The surface this binder covers, on a DUF6471 domain-containing protein from Castellaniella, is mostly helical. It includes a patch of valine, proline and tyrosine side chains, along with stretches rich in arginine and lysine. The binder is a helical miniprotein of 92 residues.

Target sequence: MKLDTSPVRQSEMLAVVRPYVRGLIRKAMRERGVTYEELAVRLETYGIRTSENTLIQKVNRMEFSGHFLMVCLKALDVEAVDLRELDVIQTVRAKRLRVLG

Starting binder: GYEEIAEKLKELEKELEELKEKVKDYPHAGFLETMIDDAISSIEEFLELYKKGKIGELLEQLKDVIEAYGNAIYFVTAIEEEMEEEEEELLN

Folding the sequences together gives this model.
Amino acid sequence: MKLDTSPVRQSEMLAVVRPYVRGLIRKAMRERGVTYEELAVRLETYGIRTSENTLIQKVNRMEFSGHFLMVCLKALDVEAVDLRELDVIQTVRAKRLRVLG
Amino acid sequence: GYEEIAEKLKELEKELEELKEKVKDYPHAGFLETMIDDAISSIEEFLELYKKGKIGELLEQLKDVIEAYGNAIYFVTAIEEEMEEEEEELLN
């Protein structure tokens, strides 16, 4: 039973969403056997000029724009992302408030 | 050294693959699998750098491994606790 109906904190949202977005790229690469060297080549055909090292840093640090993410997923042939996977934010908020109380 | 770390990470990768199968029956399974894949991928990146002899990059990559692994375990644990609480509420 939840007792707190306050909005999700920005820190709670970021703790879920940032690693989730990185995980989407990494999971797609792993499932398809695509290396960062190969992804950089694919991104060039979509108009993004980058190197393997730059790409590794961007993904590891989660320092990328929404359009960069969308093109990465497109270049990796990801057909869909189920955003219901982010429903976990509600569960994390509830557990944290109970642990604190 | 890094050789011992690499061997431990190979063992950890195998354990994470097993955990990924286990969480398929959990609430939020898709999210949990994504977090676990984030950790597995970070380990595979470390092992590839080690194989290529890029030793100067290993420390930074190990930090990424620790972060991704910690994220995965945190969320799996949080969901397992929620599952236990829901079971307790049903049993009163």

All structures and binding effects here are computed, not measured, and may be mistaken. Each trial makes one or more swaps in the template, the best binder so far.

## Trial 1: Position 40

Aspartate goes in place of Ile40, which rests against the target's Arg30 from the binder's second helix. Predicted binding is essentially unchanged. Aspartate touches the same arginine without forming a salt bridge, which may be why its charge adds nothing.

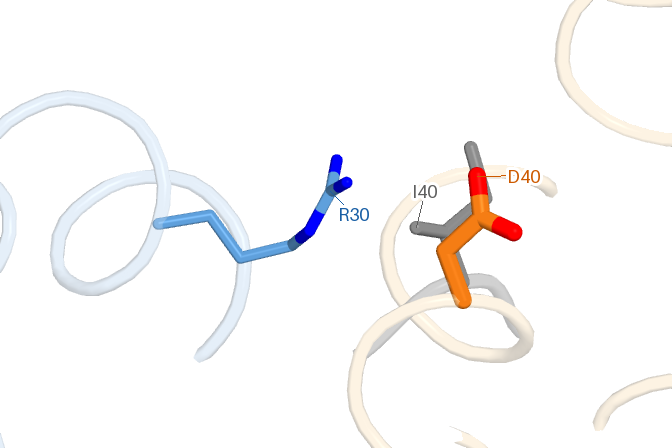
Aspartate in place of Ile40 beside Arg30, with the old side chain gray, the new one orange and the target blue. Each close-up shows one of several predicted models, with close polar atoms joined by dashes; a bond that most other predictions lack is treated as absent in the text.

## Trial 2: Position 60

The swap is aspartate in place of Glu60, a third-helix residue with no lasting target contact. The design ranks about level with the template. The shorter acid finds no partner either.

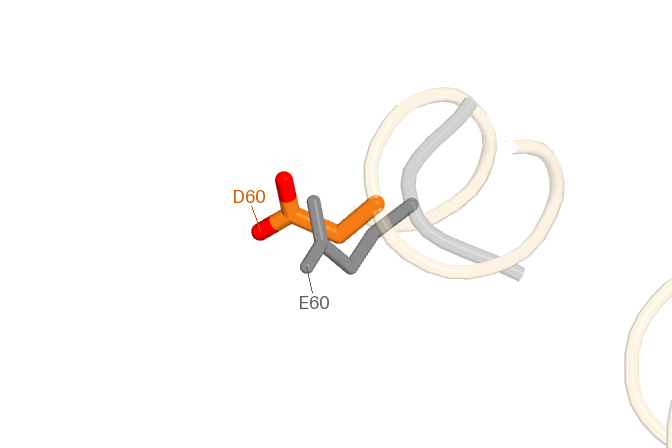
Aspartate in place of Glu60, with no target residue near enough to draw.

## Trial 3: Position 89

Tryptophan goes in place of Glu89, which only grazes the target's Arg98. Predicted affinity holds steady. The large ring makes no stable contact, so its bulk apparently goes unused.

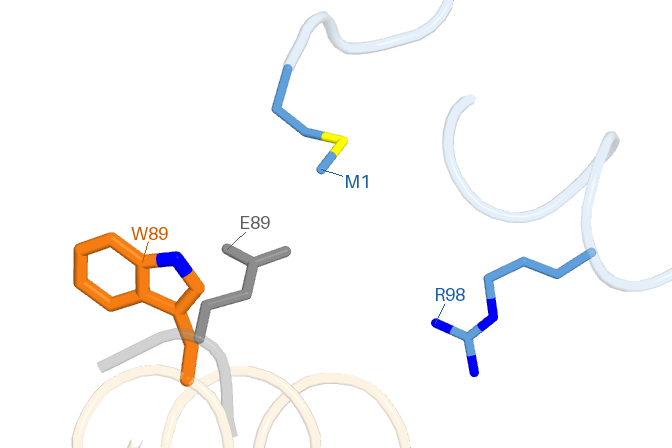
Tryptophan in place of Glu89, with target Met1 and Arg98.

## Trial 4: Positions 35 and 68

Leucine goes in place of Met35, which lies against target Pro19 and Tyr20, and glutamate in place of Ala68, which brushes target Arg22 and Arg26. Predicted binding is much weaker.

Leucine keeps methionine's partners. The glutamate pairs with the arginines, but binder Asp64 and Glu67 lose their salt bridges there. The added acid may displace its neighbors, though a poor leucine fit could also contribute.

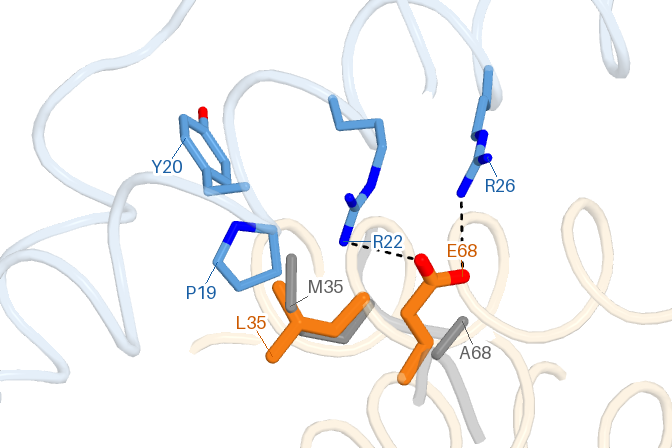
Leucine in place of Met35 and glutamate in place of Ala68, with target Pro19, Tyr20, Arg22 and Arg26.

## Trial 5: Position 64

Arginine in place of Asp64 reverses a charge that pairs with target Arg22 and Arg26. The ranking hardly moves. The new arginine gives up those bridges and settles against target Asn60, near the like-charged Arg61, suggesting that an acid is dispensable here.

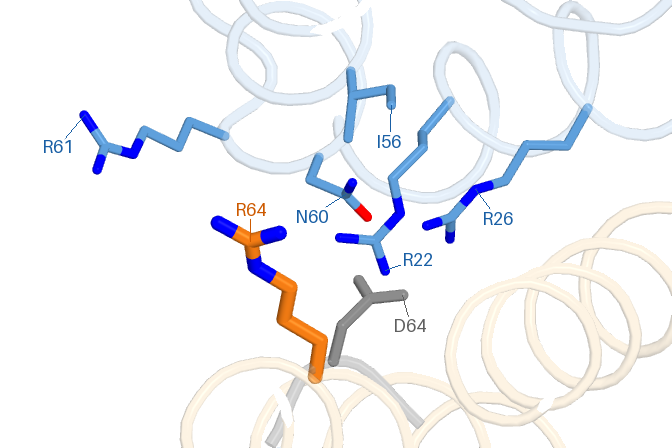
Arginine in place of Asp64, with target Arg22, Arg26, Asn60 and Arg61.

## Trial 6: Positions 37, 45, 61 and 67

Phenylalanine goes in place of Asp37, which touches target Lys27 and bridges to Arg30, and serine in place of Glu45, which hydrogen-bonds to target Tyr36. With them come arginine in place of Gln61, which skims target Asn60, and glutamine in place of Glu67, a salt-bridge partner of target Arg22. The combination is computed to be unfavorable.

Phenylalanine retains only the lysine contact, serine loses the tyrosine, and arginine gains little. Glutamine trades a salt bridge for a hydrogen bond. Lost charge pairing is a plausible cause, but no single swap can be blamed.

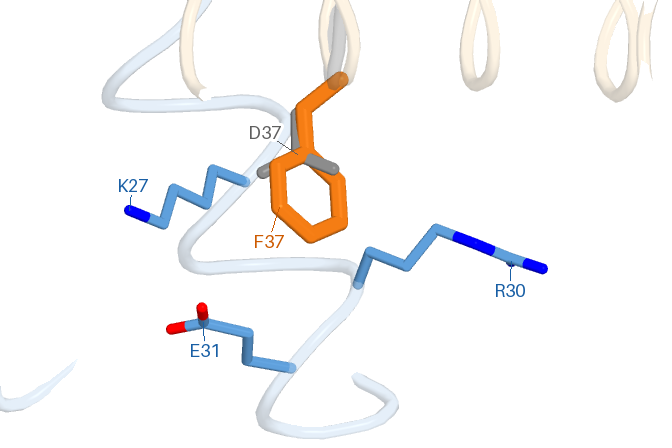
Phenylalanine in place of Asp37, with target Lys27, Arg30 and Glu31.

## Trial 7: Positions 30, 37, 79 and 82

This trial puts arginine in place of Gly30, marginally touching target Glu85, and asparagine in place of Ile79, at the fringe of target Val88 and Thr91. It adds glutamine in place of Asp37 and tryptophan in place of Glu82, replacing acids paired with target Arg30 and Arg98 respectively. Predicted affinity falls.

The new arginine bridges to target Glu85, and tryptophan spreads over target Val88, Thr91, Lys95 and Leu97. Asparagine loses contact, and glutamine offers target Arg30 a hydrogen bond without a charge. The gains perhaps fail to repay the lost acids.

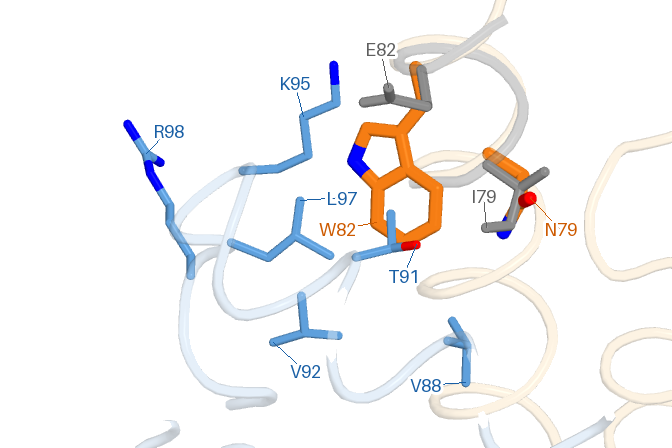
Tryptophan in place of Glu82 and asparagine in place of Ile79, with target Val88, Thr91, Lys95, Leu97 and Arg98.

## Trial 8: Position 45

Glutamine goes in place of Glu45, the hydrogen-bond partner of target Tyr36. Predicted binding is stronger, and this design becomes the template.

Glutamine nestles against target Tyr36 and Ile56. Elsewhere, binder Ser41 now meets target Arg30, and binder Asp64 meets target Asn60. A neutral amide is generally cheaper to shield from water than an acid, which may allow a closer fit.

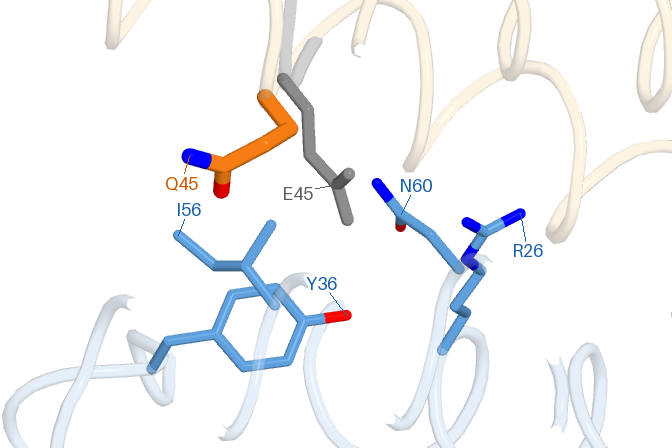
Glutamine in place of Glu45, with target Arg26, Tyr36, Ile56 and Asn60.

## Trial 9: Positions 40 and 60

The swaps are leucine in place of Ile40, against target Arg30, and aspartate in place of Glu60, which in this template bridges to target Arg61. The design ranks better, and both swaps carry forward.

Leucine keeps the same partner while aspartate loses the bridge, so the contacts do not explain the gain. Aspartate alone was neutral earlier, which hints at leucine's shape, but that was on a different template.

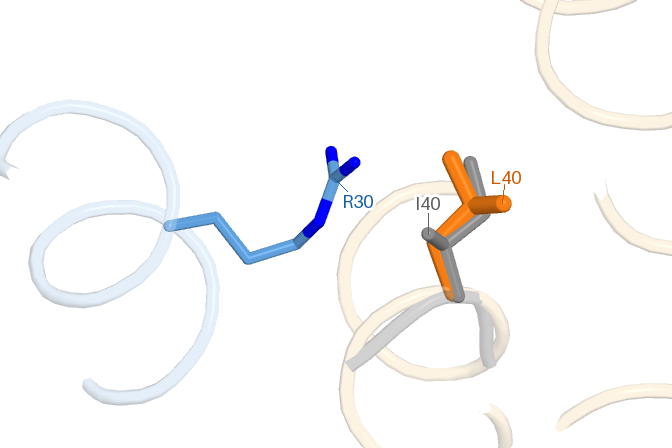
Leucine in place of Ile40, beside target Arg30.

## Trial 10: Positions 31, 38, 64 and 68

Valine goes in place of Phe31, which sits among target Val16, Tyr20, Glu85 and Val88. Valine in place of Asp38 and asparagine in place of Asp64 replace acids bridging to target Arg22 and Arg26. Glutamine in place of Ala68 enlarges a residue just within reach of those arginines. Predicted binding is greatly reduced.

The binder can no longer be placed reliably on the target, so its new contacts are unknown. Removing an aromatic ring and paired charges together may leave too little to anchor it.

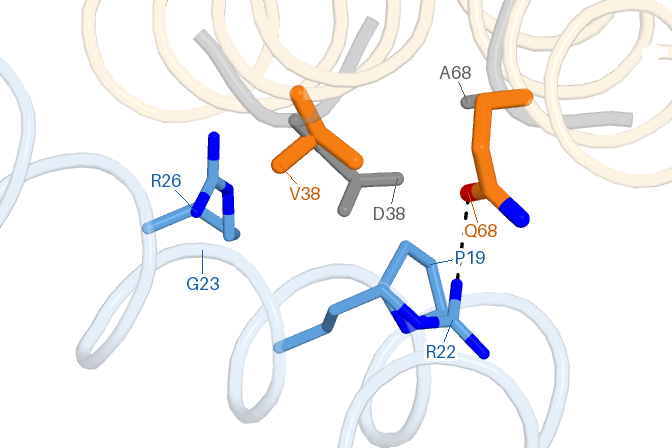
Valine in place of Asp38 and glutamine in place of Ala68, with target Pro19, Arg22, Gly23 and Arg26.

## Trial 11: Positions 34, 42, 64 and 67

Valine goes in place of Thr34, which lies on target Tyr20 and Gly23, and alanine in place of Ser42, which brushes target Arg26. Serine goes in place of Asp64, which engages target Arg22, Arg26 and Asn60, and aspartate in place of Glu67, paired with target Arg22. Predicted affinity rises, and all four swaps join the template.

Valine keeps threonine's partners and adds target Lys27, while alanine remains peripheral. Serine hydrogen-bonds to target Arg26 and the backbone of Asn60, and aspartate preserves the bridge to target Arg22. Binder Asp60 now bonds with target Asn60 and Arg61. Better nonpolar packing and this rearranged polar network could both help, but their shares cannot be separated.

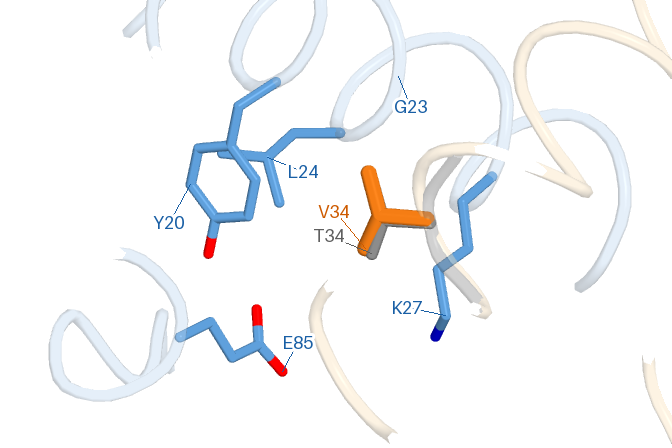
Valine in place of Thr34, with target Tyr20, Gly23, Leu24 and Lys27.

## Trial 12: Positions 38 and 75

Tyrosine goes in place of Asp38, which sits over target Gly23 and bridges to Arg22 and Arg26. Tryptophan goes in place of Phe75, which covers target Val16 and Val92. The design ranks far worse.

Tryptophan adds target Val88, and tyrosine hydrogen-bonds to target Arg22, but the aspartate's salt bridges disappear. Binder Gln45 also leaves target Tyr36. Losing a compact acid between arginines is the likeliest cost, though the larger ring at 75 may share the blame.

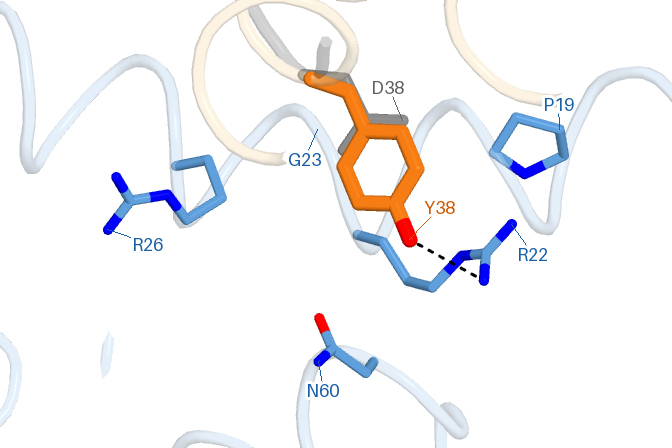
Tyrosine in place of Asp38, with target Arg22, Gly23 and Arg26.

## Trial 13: Position 85

Glutamine goes in place of the binder's Glu85, a salt-bridge partner of target Arg98. Predicted binding stays about the same. The contact vanishes, suggesting that this bridge near the helix end is worth little.

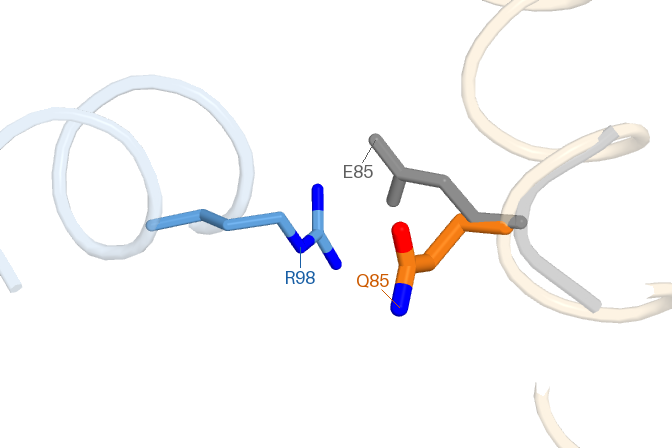
Glutamine in place of binder Glu85, with target Arg98.

## Trial 14: Positions 42 and 85

Valine goes in place of Ala42, in glancing contact with target Arg26, and aspartate in place of binder Glu85, paired with target Arg98. Together they make predicted binding weaker.

Aspartate keeps the bridge. Valine presses on target Arg26, whose backbone hydrogen bond with binder Asp38 is lost, along with contacts to target Tyr36 and Asn60. Since position 85 tolerated glutamine, crowding at 42 seems the likelier cause.

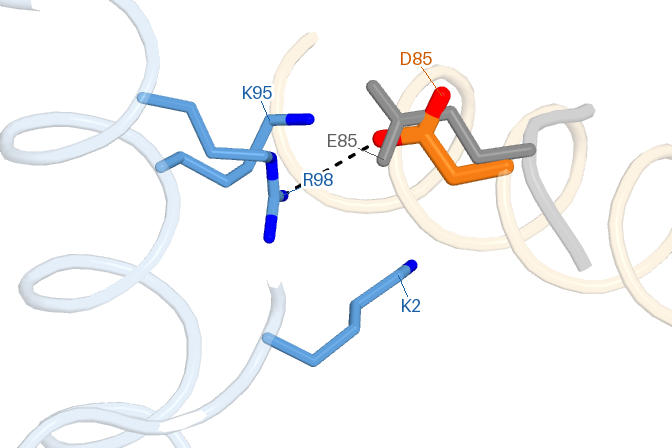
Aspartate in place of binder Glu85, with target Lys2, Lys95 and Arg98.

## Trial 15: Positions 38, 44, 45 and 60

Glutamate goes in place of Asp38, between target Arg22 and Arg26, and tryptophan in place of Glu44, paired with target Arg30. Valine goes in place of Gln45, against target Tyr36, and tyrosine in place of Asp60, bonded to target Asn60 and Arg61. The set is computed to be unfavorable.

Tryptophan covers the target around Met29 to Thr35, tyrosine reaches target Ile56 and Gln57, and valine keeps its partner. Glutamate retains the salt bridges but not the backbone hydrogen bond, and binder Ser64 loses its bond to the target backbone. Precise polar geometry may matter more here than added surface.

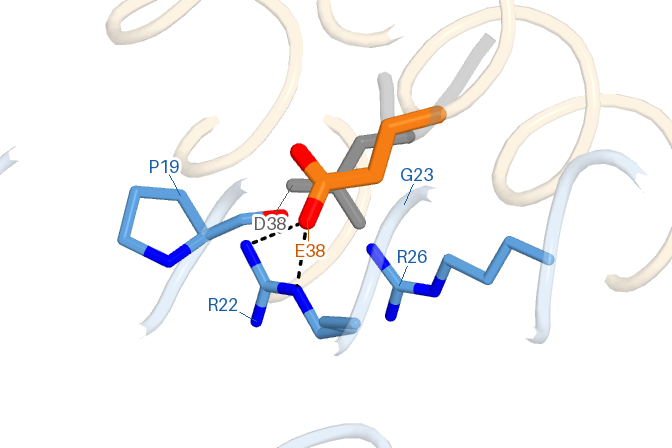
Glutamate in place of Asp38, with target Pro19, Arg22, Gly23 and Arg26.

## Trial 16: Position 54

Arginine goes in place of Lys54, a loop residue that scarcely reaches target Glu52 and Asn53. Predicted affinity is about level. Arginine forms a salt bridge with target Glu52, but surrounding water may blunt its value.

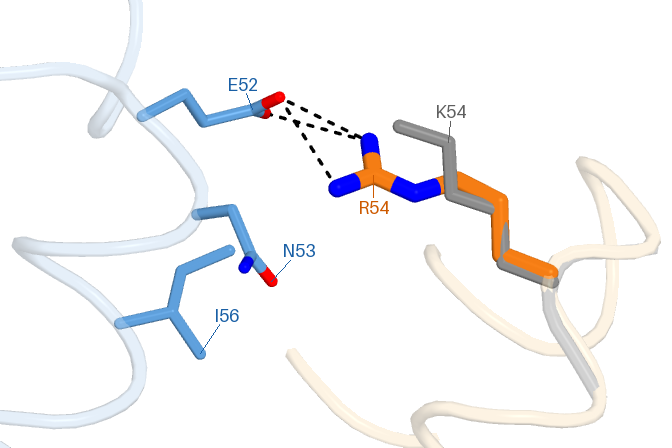
Arginine in place of Lys54, with target Glu52, Asn53 and Ile56.

## Trial 17: Positions 28, 31, 40 and 82

Tyrosine goes in place of His28, a loop residue meeting target Asp87, Val88 and Thr91, and histidine in place of Phe31, on the patch around target Val16 and Tyr20. Glutamine goes in place of Leu40, against target Arg30, and aspartate in place of Glu82, which meets target Thr91 and Arg98. Predicted binding is reduced.

Tyrosine keeps the loop's partners, glutamine adds a hydrogen bond, and aspartate bridges to target Lys95 instead. Histidine loses target Val16, while binder Glu17 and Glu81 lose salt bridges. A more polar ring on a greasy patch may be part of the cost, though it is not tested alone.

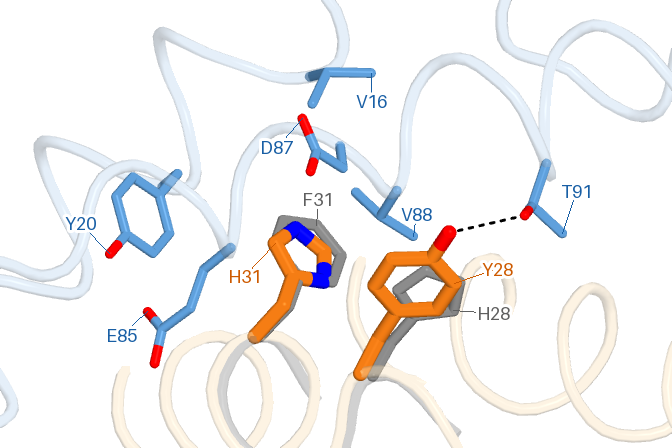
Histidine in place of Phe31 and tyrosine in place of His28, with target Val16, Tyr20, Asp87, Val88 and Thr91.

## What this target wants

The best design comes from trial 11 and ranks far better than the start. It carries Val34, Leu40, Ala42, Gln45, Asp60, Ser64 and Asp67.

Final binder: GYEEIAEKLKELEKELEELKEKVKDYPHAGFLEVMIDDALSAIEQFLELYKKGKIGELLDQLKSVIDAYGNAIYFVTAIEEEMEEEEEELLN

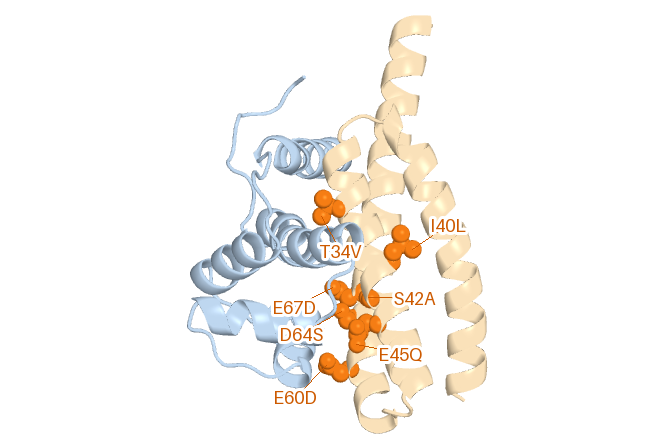
The final complex, with the target pale blue, the binder pale orange and the changed side chains as orange spheres.

The predictions favor a binder that covers the target's Val16, Pro19, Tyr20, Val88 and Val92 with nonpolar side chains, here Phe31, Val34, Met35 and Phe75. They also favor well-placed acids, here Asp37, Asp38, Glu44 and Asp67, facing the target's Arg22, Arg26 and Arg30. Every design that replaces binder Phe31, Asp37 or Asp38 ranks worse, though always with other swaps present.

Around that core, the clearest predicted preference is neutral glutamine at 45. Grouped swaps support leucine at 40, a small residue at 42 and a hydrogen-bonding serine at 64. The same kind of evidence argues against an extra acid at 68, bulk at 38 or 42, and a smaller or more polar residue at 31. Single swaps at the outlying positions 54, 85 and 89 make little predicted difference.